Antibody Fv designs against a gammaproteobacterial DUF4253 domain-containing protein

The binder covers a largely helical face of its target, a DUF4253 domain-containing protein from Gammaproteobacteria. Glutamates lie beside methionines and other hydrophobic residues here, and the site extends onto neighboring strands and loops. Every structure and binding outcome below is a computed prediction, and none comes from an experiment.

Target sequence: MNEFDIIKEKKTNGANYDLSSEDIINKLIDWNSKYGVSISHVDHNRFEISFTTLPDNLEALAQDIYSFCPDIIEQGYGCLDEMIEMFEESEQLIPDSIKEQIEGVDLNDDGYGLKVLQNVMSKDKKLVLWWD

Starting Fv: VH: EVQLQESGPSLVKPSQTLSLTCSVTGDSVTKYFWSWIRKFPGNKLEYMGYISRKGKTRYHPSLKSRISITRDTSKNQYYLQLNSVTTEDTATYYCASLSTGVWGAGTTVTVSS VL: DIVLTQSPATLSVTPGDSVSLSCRASQSFISILHWYQQKSHESPRLLIKYTDTLASGIPSRFSGSGSGTDFTLSINSVETEDFGMYFCQQLFFGRFTFGGGTKLEIK

Here is the predicted structure of the unmutated complex.
């Protein structure tokens, strides 16, 4: 029994990316040994993760997270330019949370989502991972 | 004032491609994000996808393998193409600009032999 | 899947009552939520955009609030024309999701 047994209980998986519950548990065990992790709000295709300790340079971890959970970029932090356009289109103020996430990020840069992910990790140490 | 009107077949056979047109009047099809939404029997709404001002598309993951949204700026129209339909695709289809809250009247499509 | 859960599924009220309709998101990144009304054989009608902004032409008895994963549509003193279906709809990064709806009906 381990702290990630909830993944098995909820049958959490990323089947559309060929990722089983066992694959997720193994990844969490690896990250826990390196960084210290806890999970919450676990469901069939998503959970929240908190890191205790992060490396000074987040590039490798951000890439590892993206490879493990492509949707965090493809349906998440890589879509902020379009969300900003939708807010502007509707003459709505851009939320402060988005402004924080994109701080220092060039949204015209290919792969900007990975830099946003690094910003989020450095400020919050918490992410939502999902496969859809 | 922006107005949207759906057009296309009311009946499509299983395994065929459903093709719908949204005609936009009152503003340019390049000005907003344009969406397709459908309502199933039983009143469940499903967001299908959008095309952005720059022509970028994003689709609901469950439809990603068989959906296409395109536009024609010269006709001021945008389109839905849904491949390999089944009876479960029977619905009322709406085009909409979700940022402005403007919807078309909807068009009912039945998928049946 | 990012899920919007609306509760209650059906809400029976007398005209003049004030009510609140709940919409909960399974995840929270950015709090963007729209509320729609849909009556039989009509297109959805936008009531509240971006969580709390009243759409053009919508009576002030409608209001929206919420943040994170919890959102509320309030109707102050329900009128007979208010009966029908109510849907929440969110933008969650690059995709939209609709709730299952709440039916507002006469008691």
């Amino acid at each position: 029994m381990n702290e990630f047994d909830i993944i098995k209980e909820k049958k959490t998986n990323g089947a559309n990316y060929d990722l089983s519950s066992e694959d997720i548990i193994n990844k969490l065990i690896d990250w826990n040994s390196k960084y210290g992790v806890s999970i919450s709000h676990v469901d069939h295709n998503r959970f929240e993760i908190s890191f205790t300790t992060l490396p000074d340079n987040l590039e490798a971890l951000a890439q590892d997270i993206y490879s493990f959970c492509p949707d965090i970029i493809e349906q998440g932090y890589g879509c902020l330019d379009e969300m900003i356009e939708m807010f502007e289109e509707s003459e709505q103020l851009i939320p402060d949370s988005i402004k924080e996430q994109i701080e220092g990020v060039d949204l015209n840069d290919d792969g900007y989502g990975l830099k946003v992910l690094q910003n989020v990790m450095s400020k919050d140490k918490k992410l939502v991972l999902w496969w859809d | 004032e922006v107005q949207l009107q759906e057009s296309g077949p009311s009946l499509v056979k299983p395994s065929q491609t459903l093709s719908l047109t949204c005609s936009v009047t009152g503003d340019s099809v390049t000005k907003y994000f344009w969406s397709w939404i459908r309502k199933f029997p039983g009143n469940k709404l499903e967001y299908m996808g959008y095309i952005s001002r720059k022509g970028k598309t994003r689709y609901h993951p469950s439809l990603k393998s068989r959906i296409s949204i395109t536009r024609d700026t010269s006709k001021n129209q945008y389109y839905l193409q849904l491949n390999s339909v089944t009876t479960e695709d029977t619905a009322t289809y709406y085009c909409a600009s979700l940022s402005t809250g403007v919807w078309g009247a909807g068009t009912t499509v039945t998928v049946s032999s | 899947d990012i899920v919007l859960t609306q509760s209650p599924a059906t809400l029976s009220v007398t005209p003049g009552d004030s009510v609140s309709l709940s919409c909960r998101a399974s995840q929270s990144f950015i709090s963007i939520l729209h509320w729609y009304q849909q009556k039989s054989h009509e297109s959805p009608r936008l009531l509240i955009k971006y969580t709390d902004t009243l759409a053009s032409g919508i009576p002030s008895r409608f209001s929206g609030s919420g943040s994170g994963t919890d959102f509320t549509l309030s109707i102050n003193s329900v009128e007979t024309e208010d009966f029908g279906m109510y849907f929440c709809q969110q933008l969650f990064f690059g995709r939209f999701t609709f709730g299952g709806g709440t039916k507002l009906e006469i008691k």

Binder residues are labelled VH or VL, and unlabelled residues belong to the target. Numbering runs sequentially along each chain rather than by an antibody scheme. Each design is made from the running best and compared with it.

The first design makes VL L91Q in CDR-L3, where the leucine rests against Met83 and Met86. It is a better predicted binder and becomes the running best. The glutamine only grazes the methionines, and VL Phe29 loses contact with Val128, so the contacts do not explain the gain.

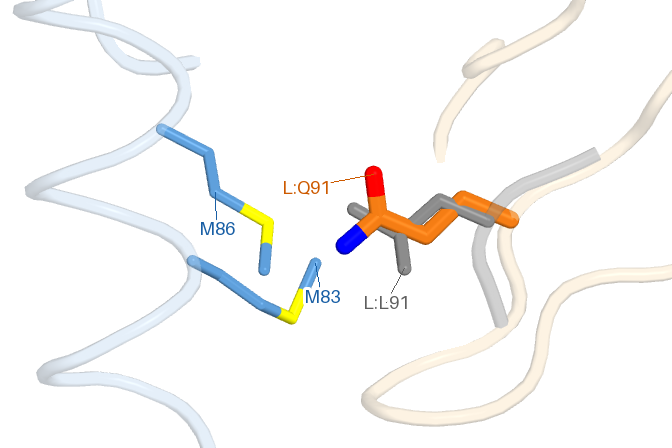
VL L91Q beside Met83 and Met86, with the old side chain in gray, the new one in orange and target residues in blue. Throughout, dashed lines are the polar contacts of just the one model drawn; some don't hold up in repeat predictions, and the text doesn't count them.

The next design pairs VH F33P with VL G94P. The CDR-H1 phenylalanine lies across Glu82, Glu85, Met86 and Glu89, while the CDR-L3 glycine skims Gln75 and Cys79. Predicted affinity is far lower, and both mutations are dropped. The complex cannot be modelled reliably, so new contacts are unknown. Losing the broad aromatic contact could be responsible, as could either proline distorting its loop.

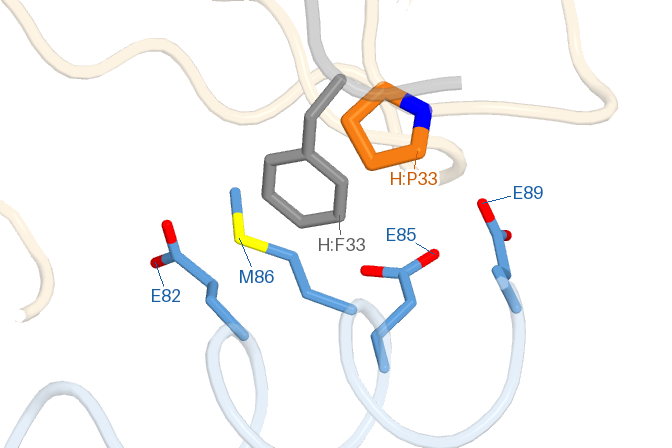
VH F33P with Glu82, Glu85, Met86 and Glu89.

VL F96Y adds a hydroxyl to a CDR-L3 ring that sits against Met86. The mutation is predicted to diminish binding and is not kept. The tyrosine still meets Met86, and VL Phe29 regains Val128. The contacts show no obvious defect, though a polar hydroxyl may be poorly accommodated near the methionine.

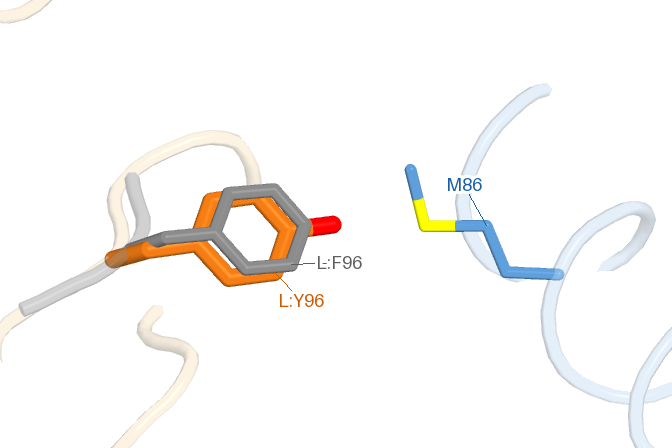
VL F96Y next to Met86.

In CDR-H2, VH R58W replaces an arginine that hydrogen-bonds to the Glu74 backbone, contacts Cys79 and forms a salt bridge with Glu82. This design is a far poorer predicted binder, so the arginine stays. Tryptophan makes none of those interactions and only brushes Gln75. Elsewhere, VL Ile30 loses Ile98 and VL Arg95 comes near the similarly charged Arg46. These shifts suggest that the bulky ring disturbs the wider fit, which may matter more than the lost bonds.

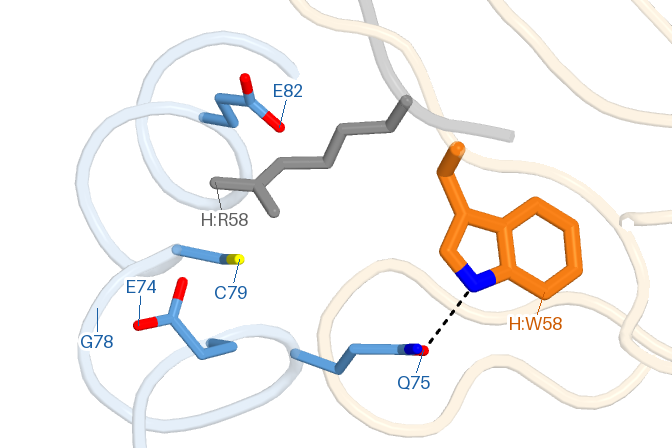
VH R58W among Glu74, Gln75, Gly78, Cys79 and Glu82.

VH S99I changes a CDR-H3 serine that touches Glu89 and hydrogen-bonds to it. Predicted affinity is higher, and the mutation joins the running best. Isoleucine gives up the hydrogen bond but stays against Glu89 and reaches Met86, as does VH Leu98. Better coverage of the methionine probably outweighs the losses, which include the VH Lys54 salt bridge to Glu85 and the contacts of VH Phe33 and VH Arg53 with Glu89.

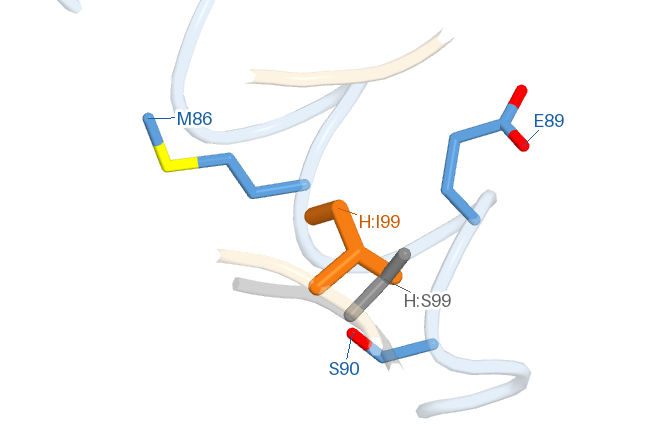
VH S99I with Met86, Glu89 and Ser90.

VH Y50S shortens a CDR-H2 side chain that hydrogen-bonds to Glu82 and leans on Met86. The design is predicted to bind far worse and is set aside. Serine has no consistent contact with the target, while VH Phe33 loses Glu85 and VH Leu98 loses Met86. Tyrosine likely suits this spot because its ring covers the methionine while holding a hydroxyl out to the glutamate.

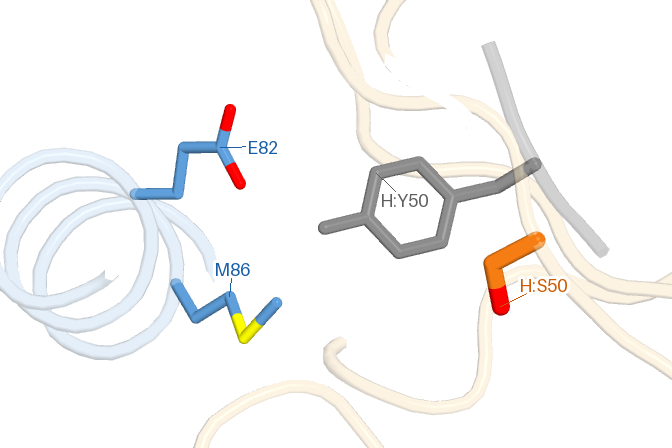
VH Y50S with Glu82 and Met86.

Another design combines VH K56R and VL G94T. Both old residues are at the limit of contact, the CDR-H2 lysine with Gly78 and Glu82, and the glycine with Gln75 and Cys79. The pair is predicted to boost binding, and both mutations are carried forward. The arginine only skims Asp81 and Glu82, whereas the threonine settles against Cys79 and Met86. The VH Lys54 salt bridge to Glu85 also returns. Filling space beside Met86 is a plausible reason, but neither mutation is tested alone.

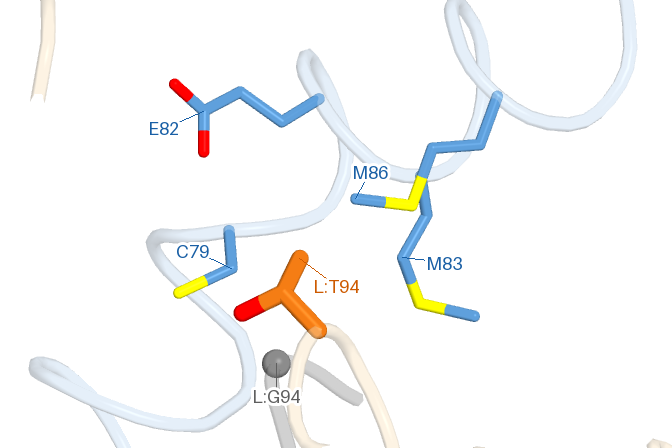
VL G94T among Cys79, Glu82, Met83 and Met86.

VH I99N puts an amide where isoleucine contacts Met86, Glu89 and Ser90. Predicted affinity is about the same, and the running best keeps isoleucine. Asparagine still touches Met86 and Glu89, and it adds a hydrogen bond to Glu89 and a backbone hydrogen bond with Ser90. However, VH Arg53 and VH Lys54 lose their salt bridges to Glu85. Reaching Met86, which the original serine does not do, may count for more than polarity here.

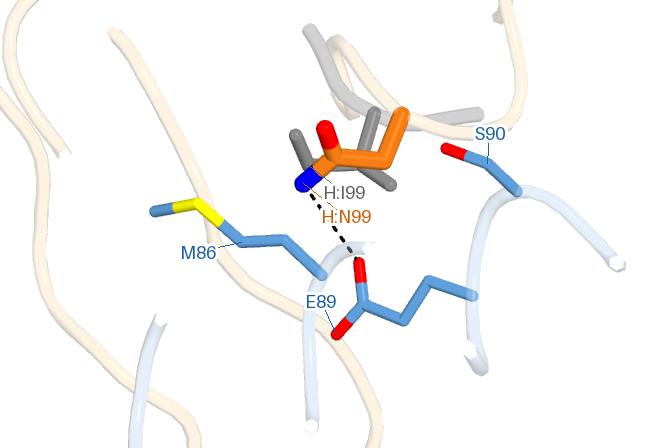
VH I99N with Met86, Glu89 and Ser90.

VH R58H comes together with VL F93Y. The arginine engages Glu74, Cys79 and Glu82, and the CDR-L3 phenylalanine nestles among Gln75, Gly76, Tyr77, Leu80, Met83 and Trp130. The design is predicted to bind about equally well and is not adopted. Histidine hydrogen-bonds to Glu82, and tyrosine retains the ring's neighbors except Tyr77. Each may preserve enough of the old role, although opposing effects could also cancel.

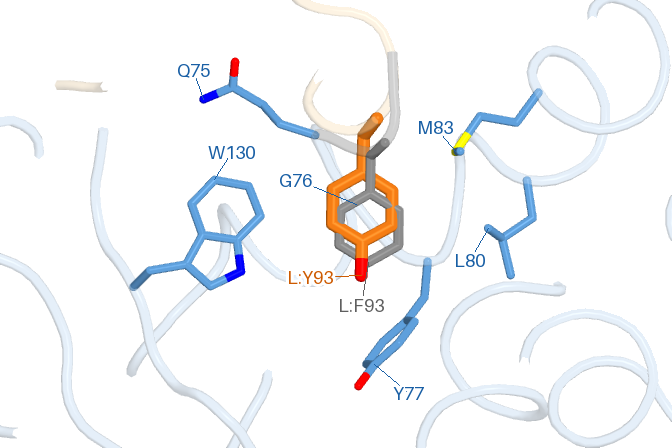
VL F93Y with Gln75, Gly76, Tyr77, Leu80, Met83 and Trp130.

VL K49L and VL F92Y alter a framework lysine on the fringe of Ser90 and Gln92 and a CDR-L3 phenylalanine lying against Trp130. Predicted binding is essentially unchanged, and neither is kept. The leucine remains marginal and the tyrosine still meets Trp130, which suggests that neither the lysine's charge nor the added hydroxyl matters much.

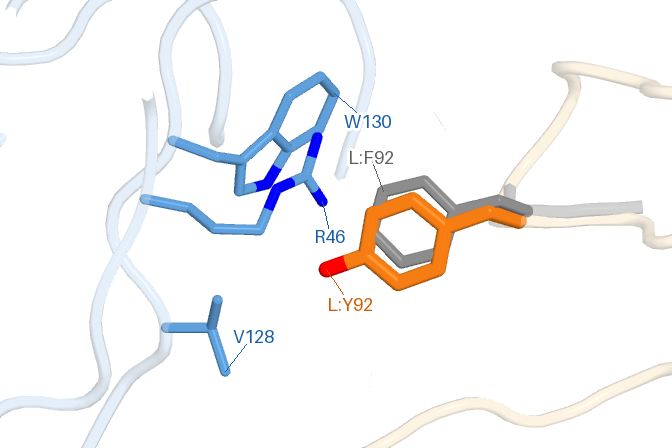
VL F92Y near Arg46, Val128 and Trp130.

VL Y50V and VL F93N replace two aromatic residues. The CDR-L2 tyrosine contacts Phe87, Ser90 and Gln92 and hydrogen-bonds to Ser90, while the phenylalanine occupies the patch around Tyr77, Leu80, Met83 and Trp130. The result is a far poorer predicted binder, and both rings stay. Valine reaches only Gln92. Asparagine touches Met83 and hydrogen-bonds to the Gln75 backbone but leaves the rest of the patch. Lost hydrophobic coverage is the likely cost, though it cannot be divided between the mutations.

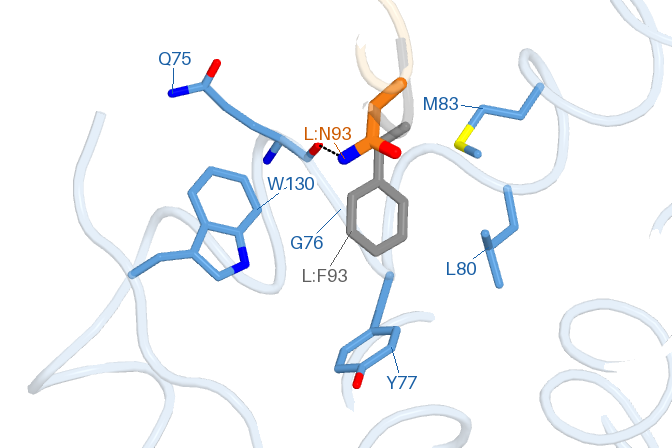
VL F93N with Gln75, Gly76, Tyr77, Leu80, Met83 and Trp130.

VH R56N exchanges the arginine that lightly touches Asp81 and Glu82. Predicted affinity holds about level, so the running best stands. Asparagine forms a hydrogen bond with Glu82, which may compensate for removing a positive charge near these acidic residues.

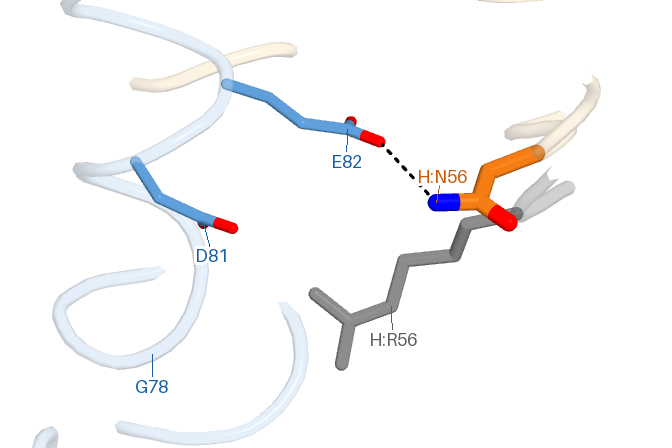
VH R56N beside Gly78, Asp81 and Glu82.

In CDR-L1, VL F29Y and VL I30L change a phenylalanine that just reaches Gln101 and an isoleucine that contacts Ile98. This design is predicted to bind better and becomes the running best. The tyrosine lies against Leu80, Met83 and Gln101 and hydrogen-bonds to Gln101, while the leucine spans Phe87, Pro95 and Ile98. VH Pro61 loses Asp132 and VL Gln27 loses Arg46. Together, the mutations appear to trade peripheral contacts for fuller coverage of the hydrophobic surface.

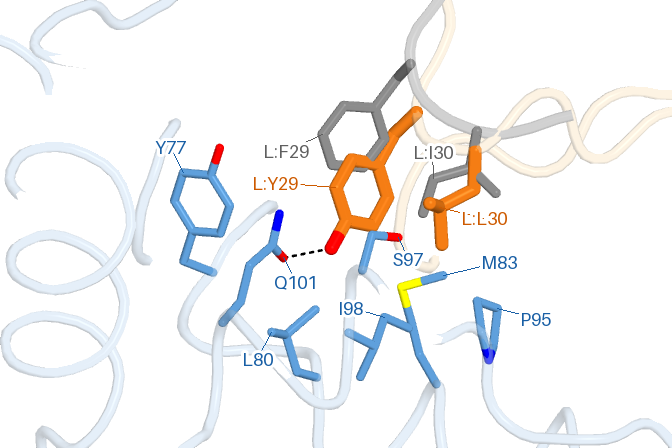
VL F29Y and VL I30L with Leu80, Met83, Pro95, Ile98 and Gln101.

VH R58Q is paired with VH S97D. The arginine still engages Glu74, Cys79 and Glu82, and the CDR-H3 serine grazes Glu89. The design is a comparable predicted binder and is not carried forward. Glutamine makes no lasting contact, and the aspartate brings its negative charge close to Glu89. Meanwhile, VH Arg56 forms salt bridges with Asp81 and Glu82, which may offset both drawbacks.

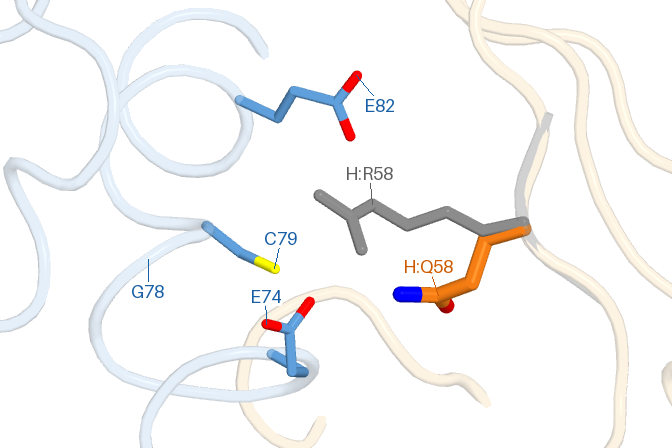
VH R58Q with Glu74, Gly78, Cys79 and Glu82.

VH R58N, on its own, replaces the same arginine at Glu74, Cys79 and Glu82. There is no clear change in predicted affinity, and arginine is retained. Asparagine does not consistently reach the target, but VH Arg56 again bridges to Asp81 and Glu82. VH Arg58 thus seems dispensable when its replacement is compact and a nearby cation can take over.

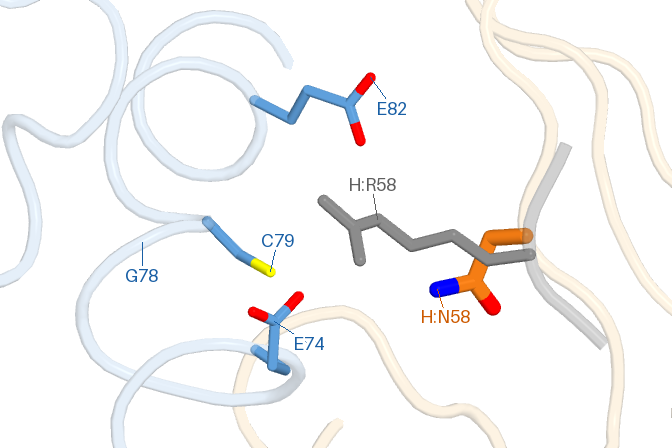
VH R58N with Glu74, Gly78, Cys79 and Glu82.

VL Y29T and VL L30H change the tyrosine at Leu80, Met83 and Gln101 and the leucine at Phe87, Pro95 and Ile98. The pair is predicted to diminish binding and is discarded. Neither new residue keeps steady contact with the target. VH Pro61 regains Asp132 and VL Gln27 regains Arg46, but these contacts apparently cannot make up for uncovering the hydrophobic surface.

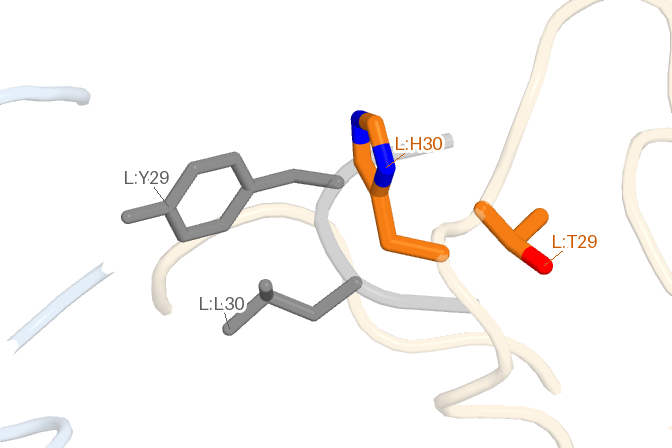
VL Y29T and VL L30H, with the old binder laid onto the new pose and no target residue near enough to draw.

VL Y29H and VL Y50L replace one tyrosine that contacts Leu80, Met83 and Gln101 and another that contacts Phe87, Ser90 and Gln92. Predicted affinity is lower, and both tyrosines stay. Histidine only brushes Tyr77 and Gln101, and VL Leu30 loses Pro95. The new leucine holds Phe87 and Gln92 but not Ser90. Each site gives up a hydrogen bond and some packing, so either could contribute.

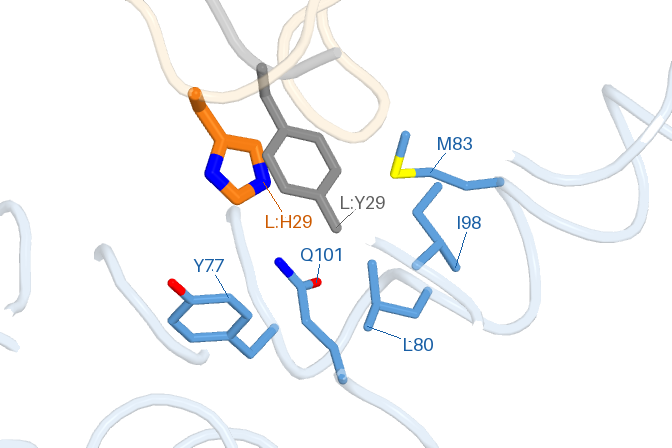
VL Y29H among Tyr77, Leu80, Met83, Ile98 and Gln101.

The best design overall carries VH K56R and S99I with VL F29Y, I30L, L91Q and G94T. It is a far better predicted binder than the starting Fv, and its interface is modelled with confidence.

Final Fv: VH: EVQLQESGPSLVKPSQTLSLTCSVTGDSVTKYFWSWIRKFPGNKLEYMGYISRKGRTRYHPSLKSRISITRDTSKNQYYLQLNSVTTEDTATYYCASLITGVWGAGTTVTVSS VL: DIVLTQSPATLSVTPGDSVSLSCRASQSYLSILHWYQQKSHESPRLLIKYTDTLASGIPSRFSGSGSGTDFTLSINSVETEDFGMYFCQQQFFTRFTFGGGTKLEIK

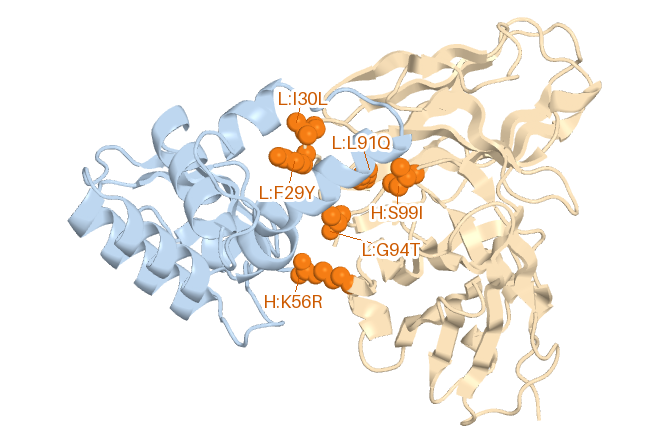
The whole final complex, with the target in pale blue, the binder in pale orange and side chains that differ from the start as orange spheres.

The predictions favor a binder that covers the hydrophobic surface around Leu80, Met83, Met86 and Phe87 while offering polar partners to the residues beside it. Around Met86, that means aromatic rings at VH Phe33, VH Tyr50 and VL Phe96, threonine at VL 94, and a side chain at VH 99 that reaches the methionine, as isoleucine and asparagine do. Across the rest of the surface, the favored residues are VL Tyr29 and VL Tyr50, which combine packing with hydrogen bonds, an aliphatic VL Leu30, and an aromatic ring at VL 93. The evidence for VH 33 and for VL 29, 30, 50, 93 and 94 comes only from paired mutations. Glutamine is preferred over leucine at VL 91 for reasons that remain unclear.

Basic residues in CDR-H2 complement Glu82 and Glu85, but the predictions tolerate a smaller polar residue at VH 56 or VH 58 while the other is arginine. The changes to avoid are tryptophan at VH 58, serine at VH 50, tyrosine at VL 96, the proline pair at VH 33 and VL 94, and combinations of smaller or more polar side chains that withdraw the VL loops from the hydrophobic surface.